The starting design is a 76-residue minibinder modelled against small ribosomal subunit protein bS6m from Pezizomycotina.

Target sequence: MLYEMIGVVRPGRLSEVKEIAKTAGRIVLEQNGVVRGVSNWGTFLLPKATKKLQSTHHYGHHFIMRFDASARTQHSLRKTMSLDPRLIRYSIVKMGTKFEEIKDIPGKAEFR

Starting design: SEEKRKTLVELELKDASEEEAREFAQAWLNLSEEHGYDMIVHVLVNGKPVAIYRLGPDGKAVELEDPDAMIPYRIN

The binder's first strand runs along a target strand, with Glu10 and Glu12 making backbone hydrogen bonds to target Arg36, Val38 and Asn40. Beside it, the binder's first helix lays Phe24, Trp28, Leu31 and His35 along a target helix, from Lys18 to Glu30. All structures here are computational predictions, and every outcome comes from scoring the modelled interface, with nothing measured. Each trial mutates the parent sequence, meaning the best binder so far.

Trial 1 is R74M, at a binder loop arginine with no stable contact to the target. Predicted affinity is essentially unchanged. Methionine finds no lasting partner either, which suggests that the charge here matters little to the interface. The starting design remains the parent sequence.

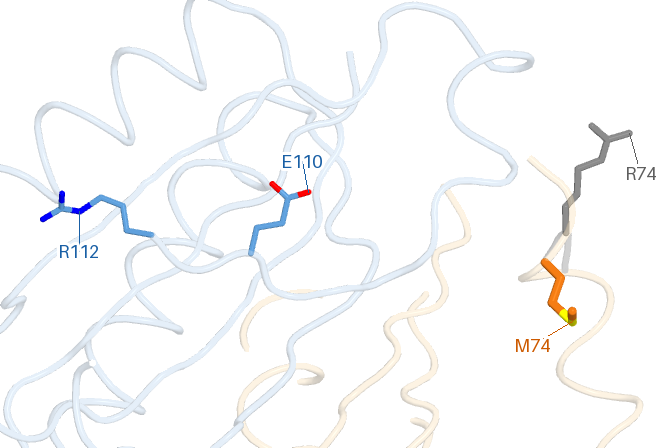
R74M near target Glu110 and Arg112, with the old side chain in gray, the new one in orange and target residues in blue. These views use one predicted model apiece and draw its polar contacts as dashes; only those that persist from model to model count as bonds in the text.

Trial 2 is E10R+R74K. Besides pairing with the target strand, binder Glu10 forms a salt bridge with target Arg66 and rests on target Pro106, while Arg74 is unengaged. Computed binding goes down, and the pair is dropped. The variant cannot be placed reliably on the target. Repulsion between the new Arg10 and target Arg66 is a plausible cause, although the two mutations are not tested separately.

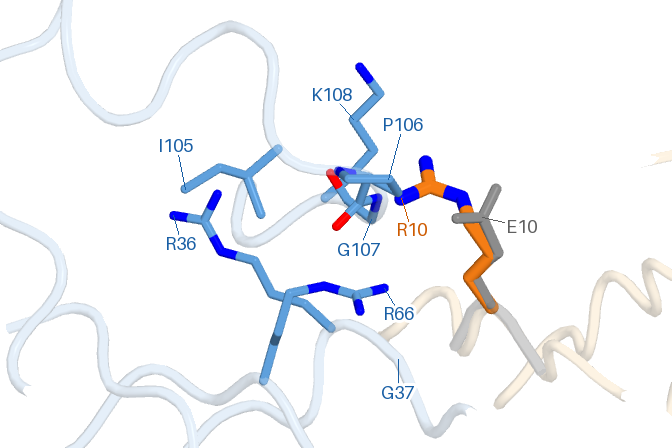
E10R overlaid on the parent's pose, among target residues including Arg36, Arg66, Pro106 and Lys108.

Trial 3, I75N, replaces a loop isoleucine that has no consistent partner on the target. Predicted affinity increases, and I75N enters the parent sequence. Asn75 makes no stable contact in this model, though elsewhere binder Phe24 now reaches target Leu14. The contacts at the mutated site do not explain the gain.

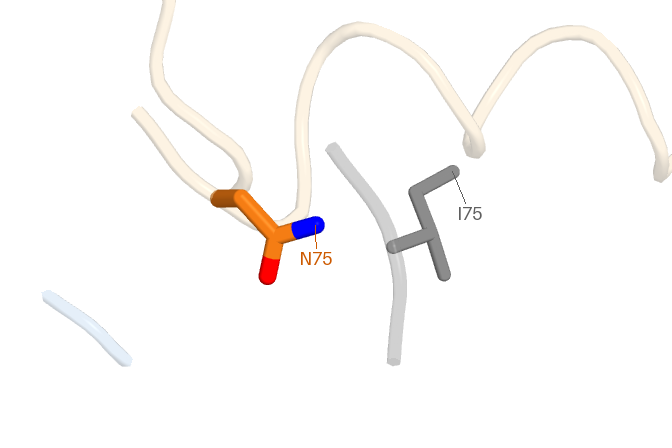
I75N with the earlier binder overlaid on the new pose, and no target residue near enough to draw.

Trial 4 is K14P. Binder Lys14, in the first strand, hydrogen-bonds through its backbone to target Asn40 and lies against target Trp41. The mutation is predicted to be harmful and is not kept. No dependable pose emerges. Proline lacks an amide hydrogen and restricts the backbone, so it probably distorts the strand that pairs with the target.

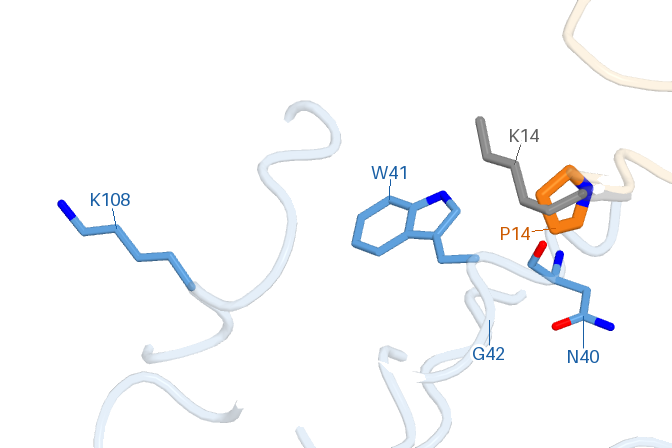
K14P beside target Asn40, Trp41, Gly42 and Lys108.

In trial 5, A27E changes an alanine of the first helix that does not steadily reach the target. The variant is superior by the score and becomes the parent sequence. Glu27 only grazes target Lys18 and Lys22, but an acid near these lysines may benefit from their positive charge without close packing. Binder Lys14 loses its contacts with target Asn40 and Trp41, so those appear dispensable, and the proline of trial 4 likely does more than remove them.

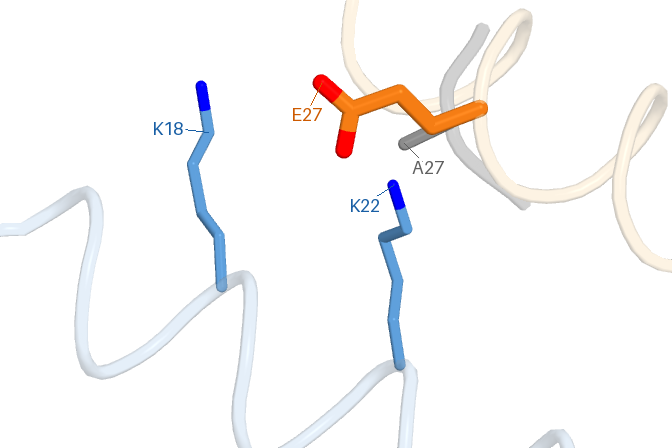
A27E with target Lys18 and Lys22.

Trial 6 is L11Y+Y37L. Binder Leu11 sits against target Val38. Binder Tyr37, on the second strand, leans on target Leu29 and hydrogen-bonds to the backbone of target Leu29 and Gly33. Predicted affinity is far lower, so the parent sequence stands. The model gives no trustworthy placement for this variant. A leucine side chain cannot make the hydrogen bonds of a tyrosine hydroxyl, which may account for the loss, but this trial alone cannot assign it to either mutation.

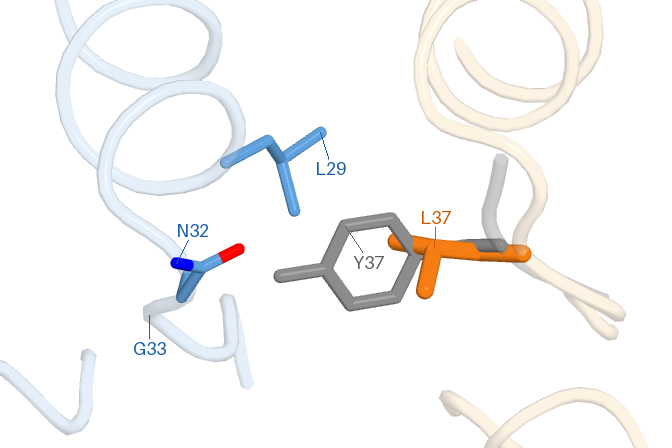
Y37L overlaid on the parent's pose, with target Leu29, Asn32 and Gly33.

Trial 7 is V9W, at a first-strand valine that touches target Val35. Computed binding goes down sharply, and the mutation is discarded. The bound arrangement is too uncertain to read new contacts from. A likely reason is size: backbone pairing holds this strand close to the target, and an indole ring may not fit without pushing the two apart.

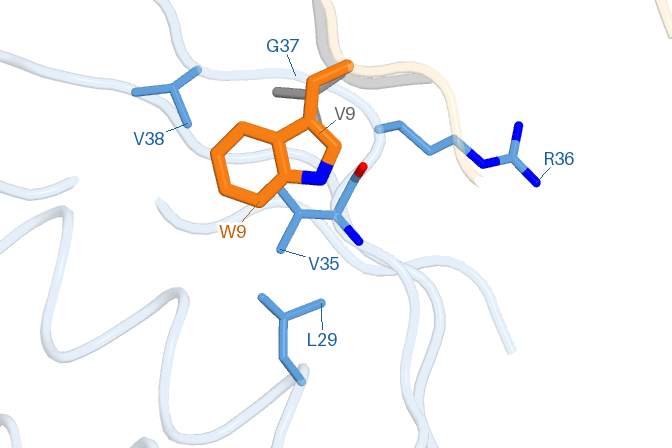
V9W overlaid on the parent's pose, with target Leu29 and Val35 through Val38.

Trial 8, V9L, replaces the same valine next to target Val35. Predicted affinity is higher, and Leu9 is carried forward. It keeps the contact with target Val35 and extends to target Gly37, while binder Trp28 gains contacts with target Ala21 and Lys22. Since glycine has no side chain, the target seems to leave a shallow space here that valine underfills, leucine suits and tryptophan overfills.

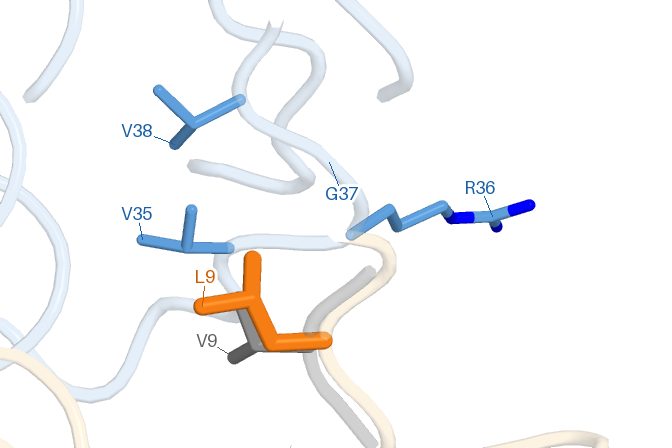
V9L against target Val35, Arg36, Gly37 and Val38.

Trial 9 is T7Y. Binder Thr7, earlier in the same strand, lightly brushes target Val34 and Val35. The variant is far inferior by the score and is set aside. Tyr7 does settle against target Val34, so the contacts do not account for the drop. The large ring may disturb how the rest of the strand sits.

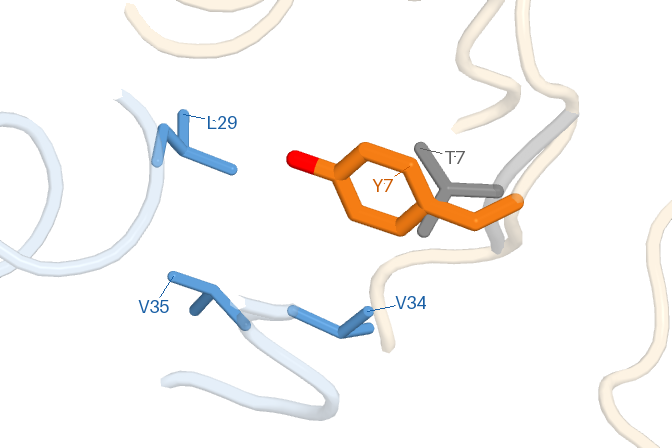
T7Y with the earlier binder overlaid on the new pose, near target Leu29, Val34 and Val35.

Trial 10 is L11Y+S32A. Binder Leu11 rests on target Val38, and binder Ser32, in the first helix, is in marginal contact with target Leu29. Computed binding goes up, and both mutations join the parent sequence. Tyr11 and Ala32 keep much the same contacts as the residues they replace. At the binder's tail, Asn75 now meets target Val34 and the Asn76 backbone hydrogen-bonds to target Arg36, while binder Trp28 loses target Lys22.

Tyrosine offers a broader surface and alanine favors a helix, so either could contribute. Because Tyr11 is accommodated here, Y37L becomes the likelier cause of the loss in trial 6, although the surrounding sequence differs.

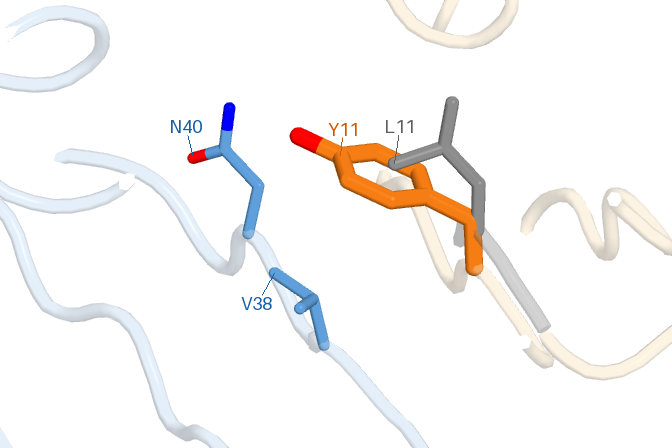
L11Y with target Val38 and Asn40.

Trial 11 is L13V+L31D. Binder Leu13 touches target Asn40, and binder Leu31 nestles among Lys22, Gly25, Arg26 and Leu29 of the target helix. Predicted affinity decreases greatly, and neither mutation is kept. Val13 still touches target Asn40. Asp31 retains target Lys22 and forms a salt bridge with target Arg26, but no longer covers target Gly25 or Leu29.

Nearby, binder Phe24 trades target Leu14 and Lys18 for Val38, binder His35 picks up target Arg26, and binder Glu27 loses the salt bridge to target Lys18 that it has in the parent. The new charge pair probably cannot repay the lost hydrophobic packing, though a cost from L13V is not excluded.

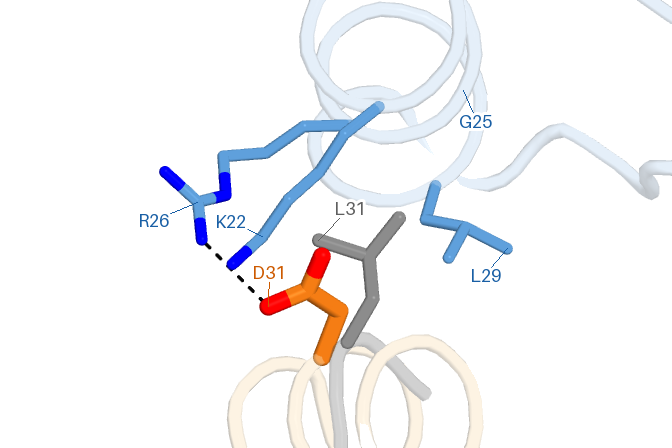
L31D among target Lys22, Gly25, Arg26 and Leu29.

Trial 12 is W28M. Binder Trp28 spans the target's helix and strand, touching Ala21 and Gly25 on one and Val35 and Val38 on the other. The mutation is predicted to be very harmful, and Trp28 stays. Met28 holds no stable contact, and the binder shifts. Its Phe24 moves from target Leu14 and Lys18 to Val38, its Glu23 replaces Glu27 in the salt bridge to target Lys18, and its Lys14 returns to target Trp41. The target's small alanine and glycine appear to leave a hollow that a broad ring fills and a slender chain cannot.

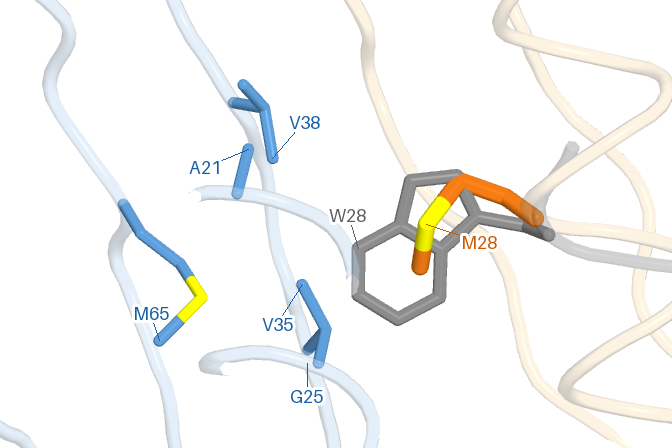
W28M with target Ala21, Gly25, Val35, Val38 and Met65.

Trial 13, H35Y, changes a helix histidine that lies against target Leu29 and Glu30. Computed binding stays about level, and the parent sequence is retained. Tyr35 keeps both neighbors and adds target Arg26. This site may be peripheral enough that extra contact brings little benefit.

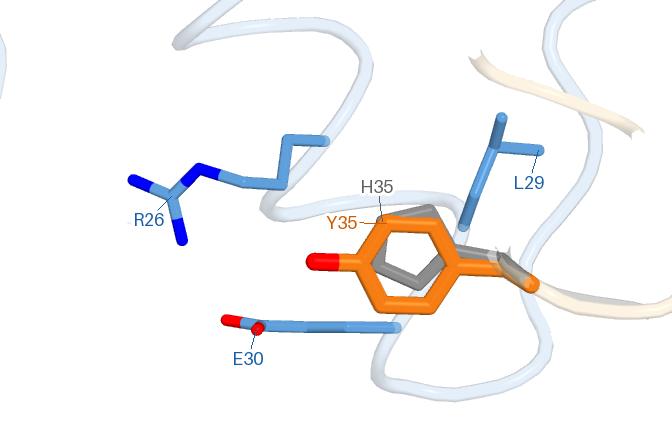
H35Y beside target Arg26, Leu29 and Glu30.

Trial 14 is E27F. In the parent, binder Glu27 lies along target Lys18 and forms a salt bridge with it. Predicted affinity is much lower, so Glu27 remains. Phe27 rests on target Lys22 instead, and the binder's tail loses its contacts with target Val34 and Arg36. Glutamate now outranks both a small and a large nonpolar residue here, which points to charge as its useful property.

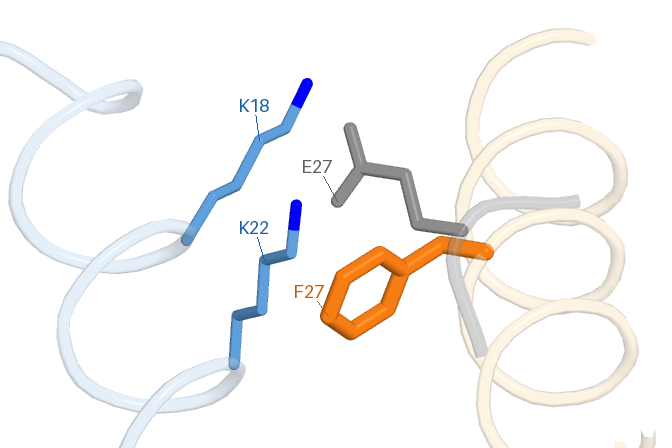
E27F with target Lys18 and Lys22.

Trial 15 is H35I, again at the histidine touching target Leu29 and Glu30. The mutation is predicted to be harmless, with no clear gain, and is not adopted. Ile35 contacts target Arg26, Leu29 and Glu30. Binder Trp28 gains target Lys22 but loses Val35, and binder Leu31 loses target Gly25 and Leu29. These changes may offset one another, and position 35 seems to accept quite different shapes.

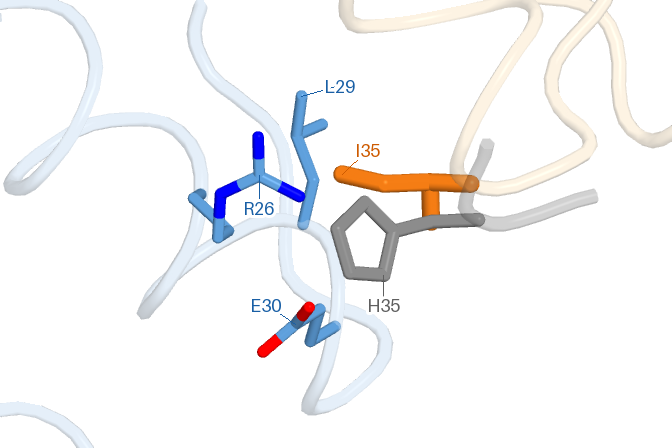
H35I beside target Arg26, Leu29 and Glu30.

Trial 16, W28L, replaces the tryptophan that covers target Ala21, Gly25, Val35 and Val38. Computed binding goes down steeply, leaving the parent sequence as it is. The prediction does not settle on a credible pose. Leucine and methionine are both hydrophobic, so this site probably also needs the size and flat shape of tryptophan.

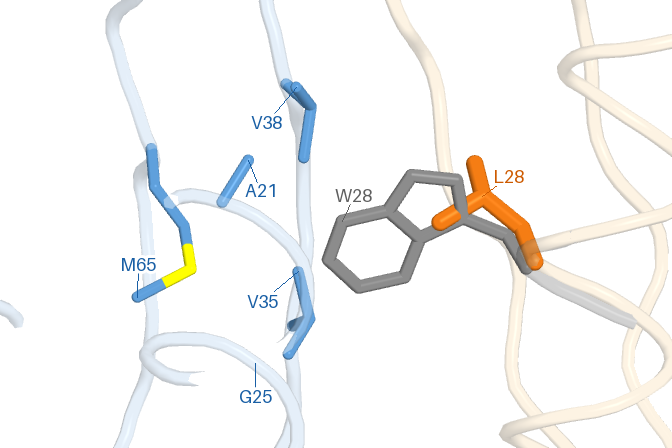
W28L overlaid on the parent's pose, with target Ala21, Gly25, Val35, Val38 and Met65.

Trial 17 is R5H. Binder Arg5 hydrogen-bonds to the backbone of target Asn32 in the starting design, but only skims that residue in the current parent. Predicted affinity decreases, and Arg5 is kept. His5 has no persistent contact. The longer reach or the charge of arginine may matter, although so faint a contact explains the result only weakly.

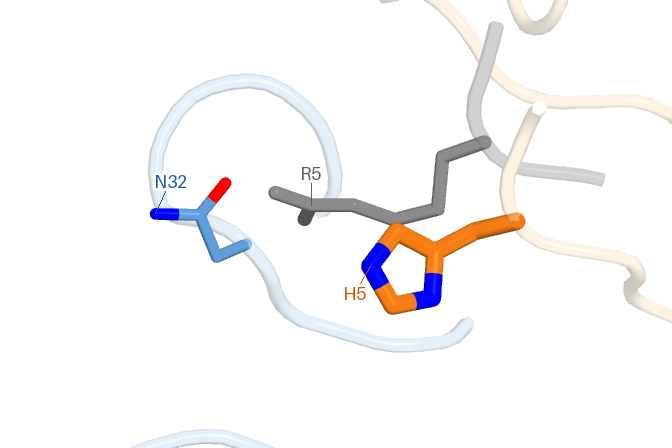
R5H near target Asn32.

Trial 18 is E12T. Binder Glu12 pairs through its backbone with target Val38 and Asn40, and both touches and hydrogen-bonds to target Ser39. The variant is about equal by the score, and the parent sequence does not change. Thr12 preserves the backbone pairing and still lies against target Ser39, without the hydrogen bond to it. Threonine suits a strand, and the backbone seems to do most of the work at this position.

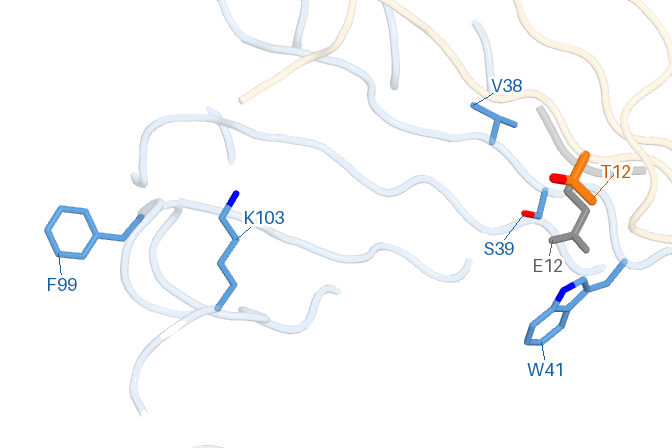
E12T with target Val38, Ser39, Trp41, Phe99 and Lys103.

The best design overall is the one from trial 10, which carries V9L+L11Y+A27E+S32A+I75N. Its predicted affinity is far higher than that of the starting design, and its interface is modelled with confidence.

Final design: SEEKRKTLLEYELKDASEEEAREFAQEWLNLAEEHGYDMIVHVLVNGKPVAIYRLGPDGKAVELEDPDAMIPYRNN

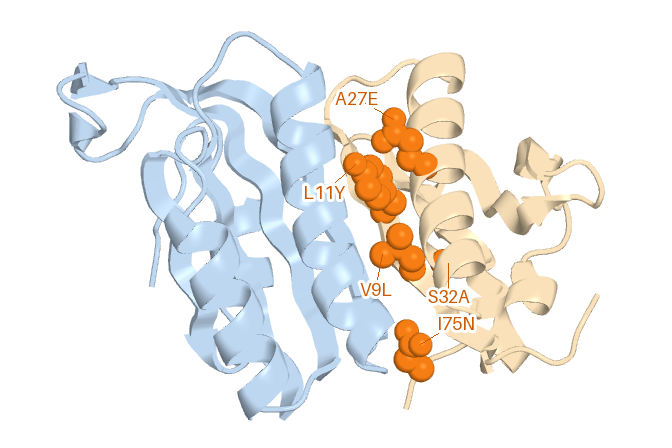
The final complex, with the target in pale blue, the binder in pale orange and side chains that differ from the start as orange spheres.

Against this target, the predictions favor a binder that pairs a strand with target Arg36 through Asn40 and lays a helix along the neighboring target helix. On the binder strand, positions 10 and 12 supply the backbone hydrogen bonds. Position 12 accepts glutamate or threonine, while position 10 is probably best left acidic, given nearby target Arg66. Position 9 does best with a medium aliphatic side chain, leucine, over target Val35 and Gly37. Binder Tyr11 covers target Val38, though its gain is seen only together with Ala32.

On the binder helix, the predictions favor tryptophan at 28 to fill the space between the target's helix and strand, glutamate at 27 to face target Lys18, and probably a hydrophobic residue at 31 over target Gly25 and Leu29. Binder Phe24 covers target Leu14 and Lys18 but is never varied. Binder Arg5 and Tyr37 appear worth keeping, the latter for its hydrogen bonds to the target backbone, and asparagine is preferred to isoleucine at 75. Positions 35 and 74 tolerate the single substitutions tried.

The predictions disfavor bulky aromatics at binder positions 7 and 9, proline at 14, phenylalanine at 27 and smaller hydrophobic residues at 28. Arginine at 10, aspartate at 31 and leucine at 37 also look best avoided, with less certainty because each is tested only alongside another mutation.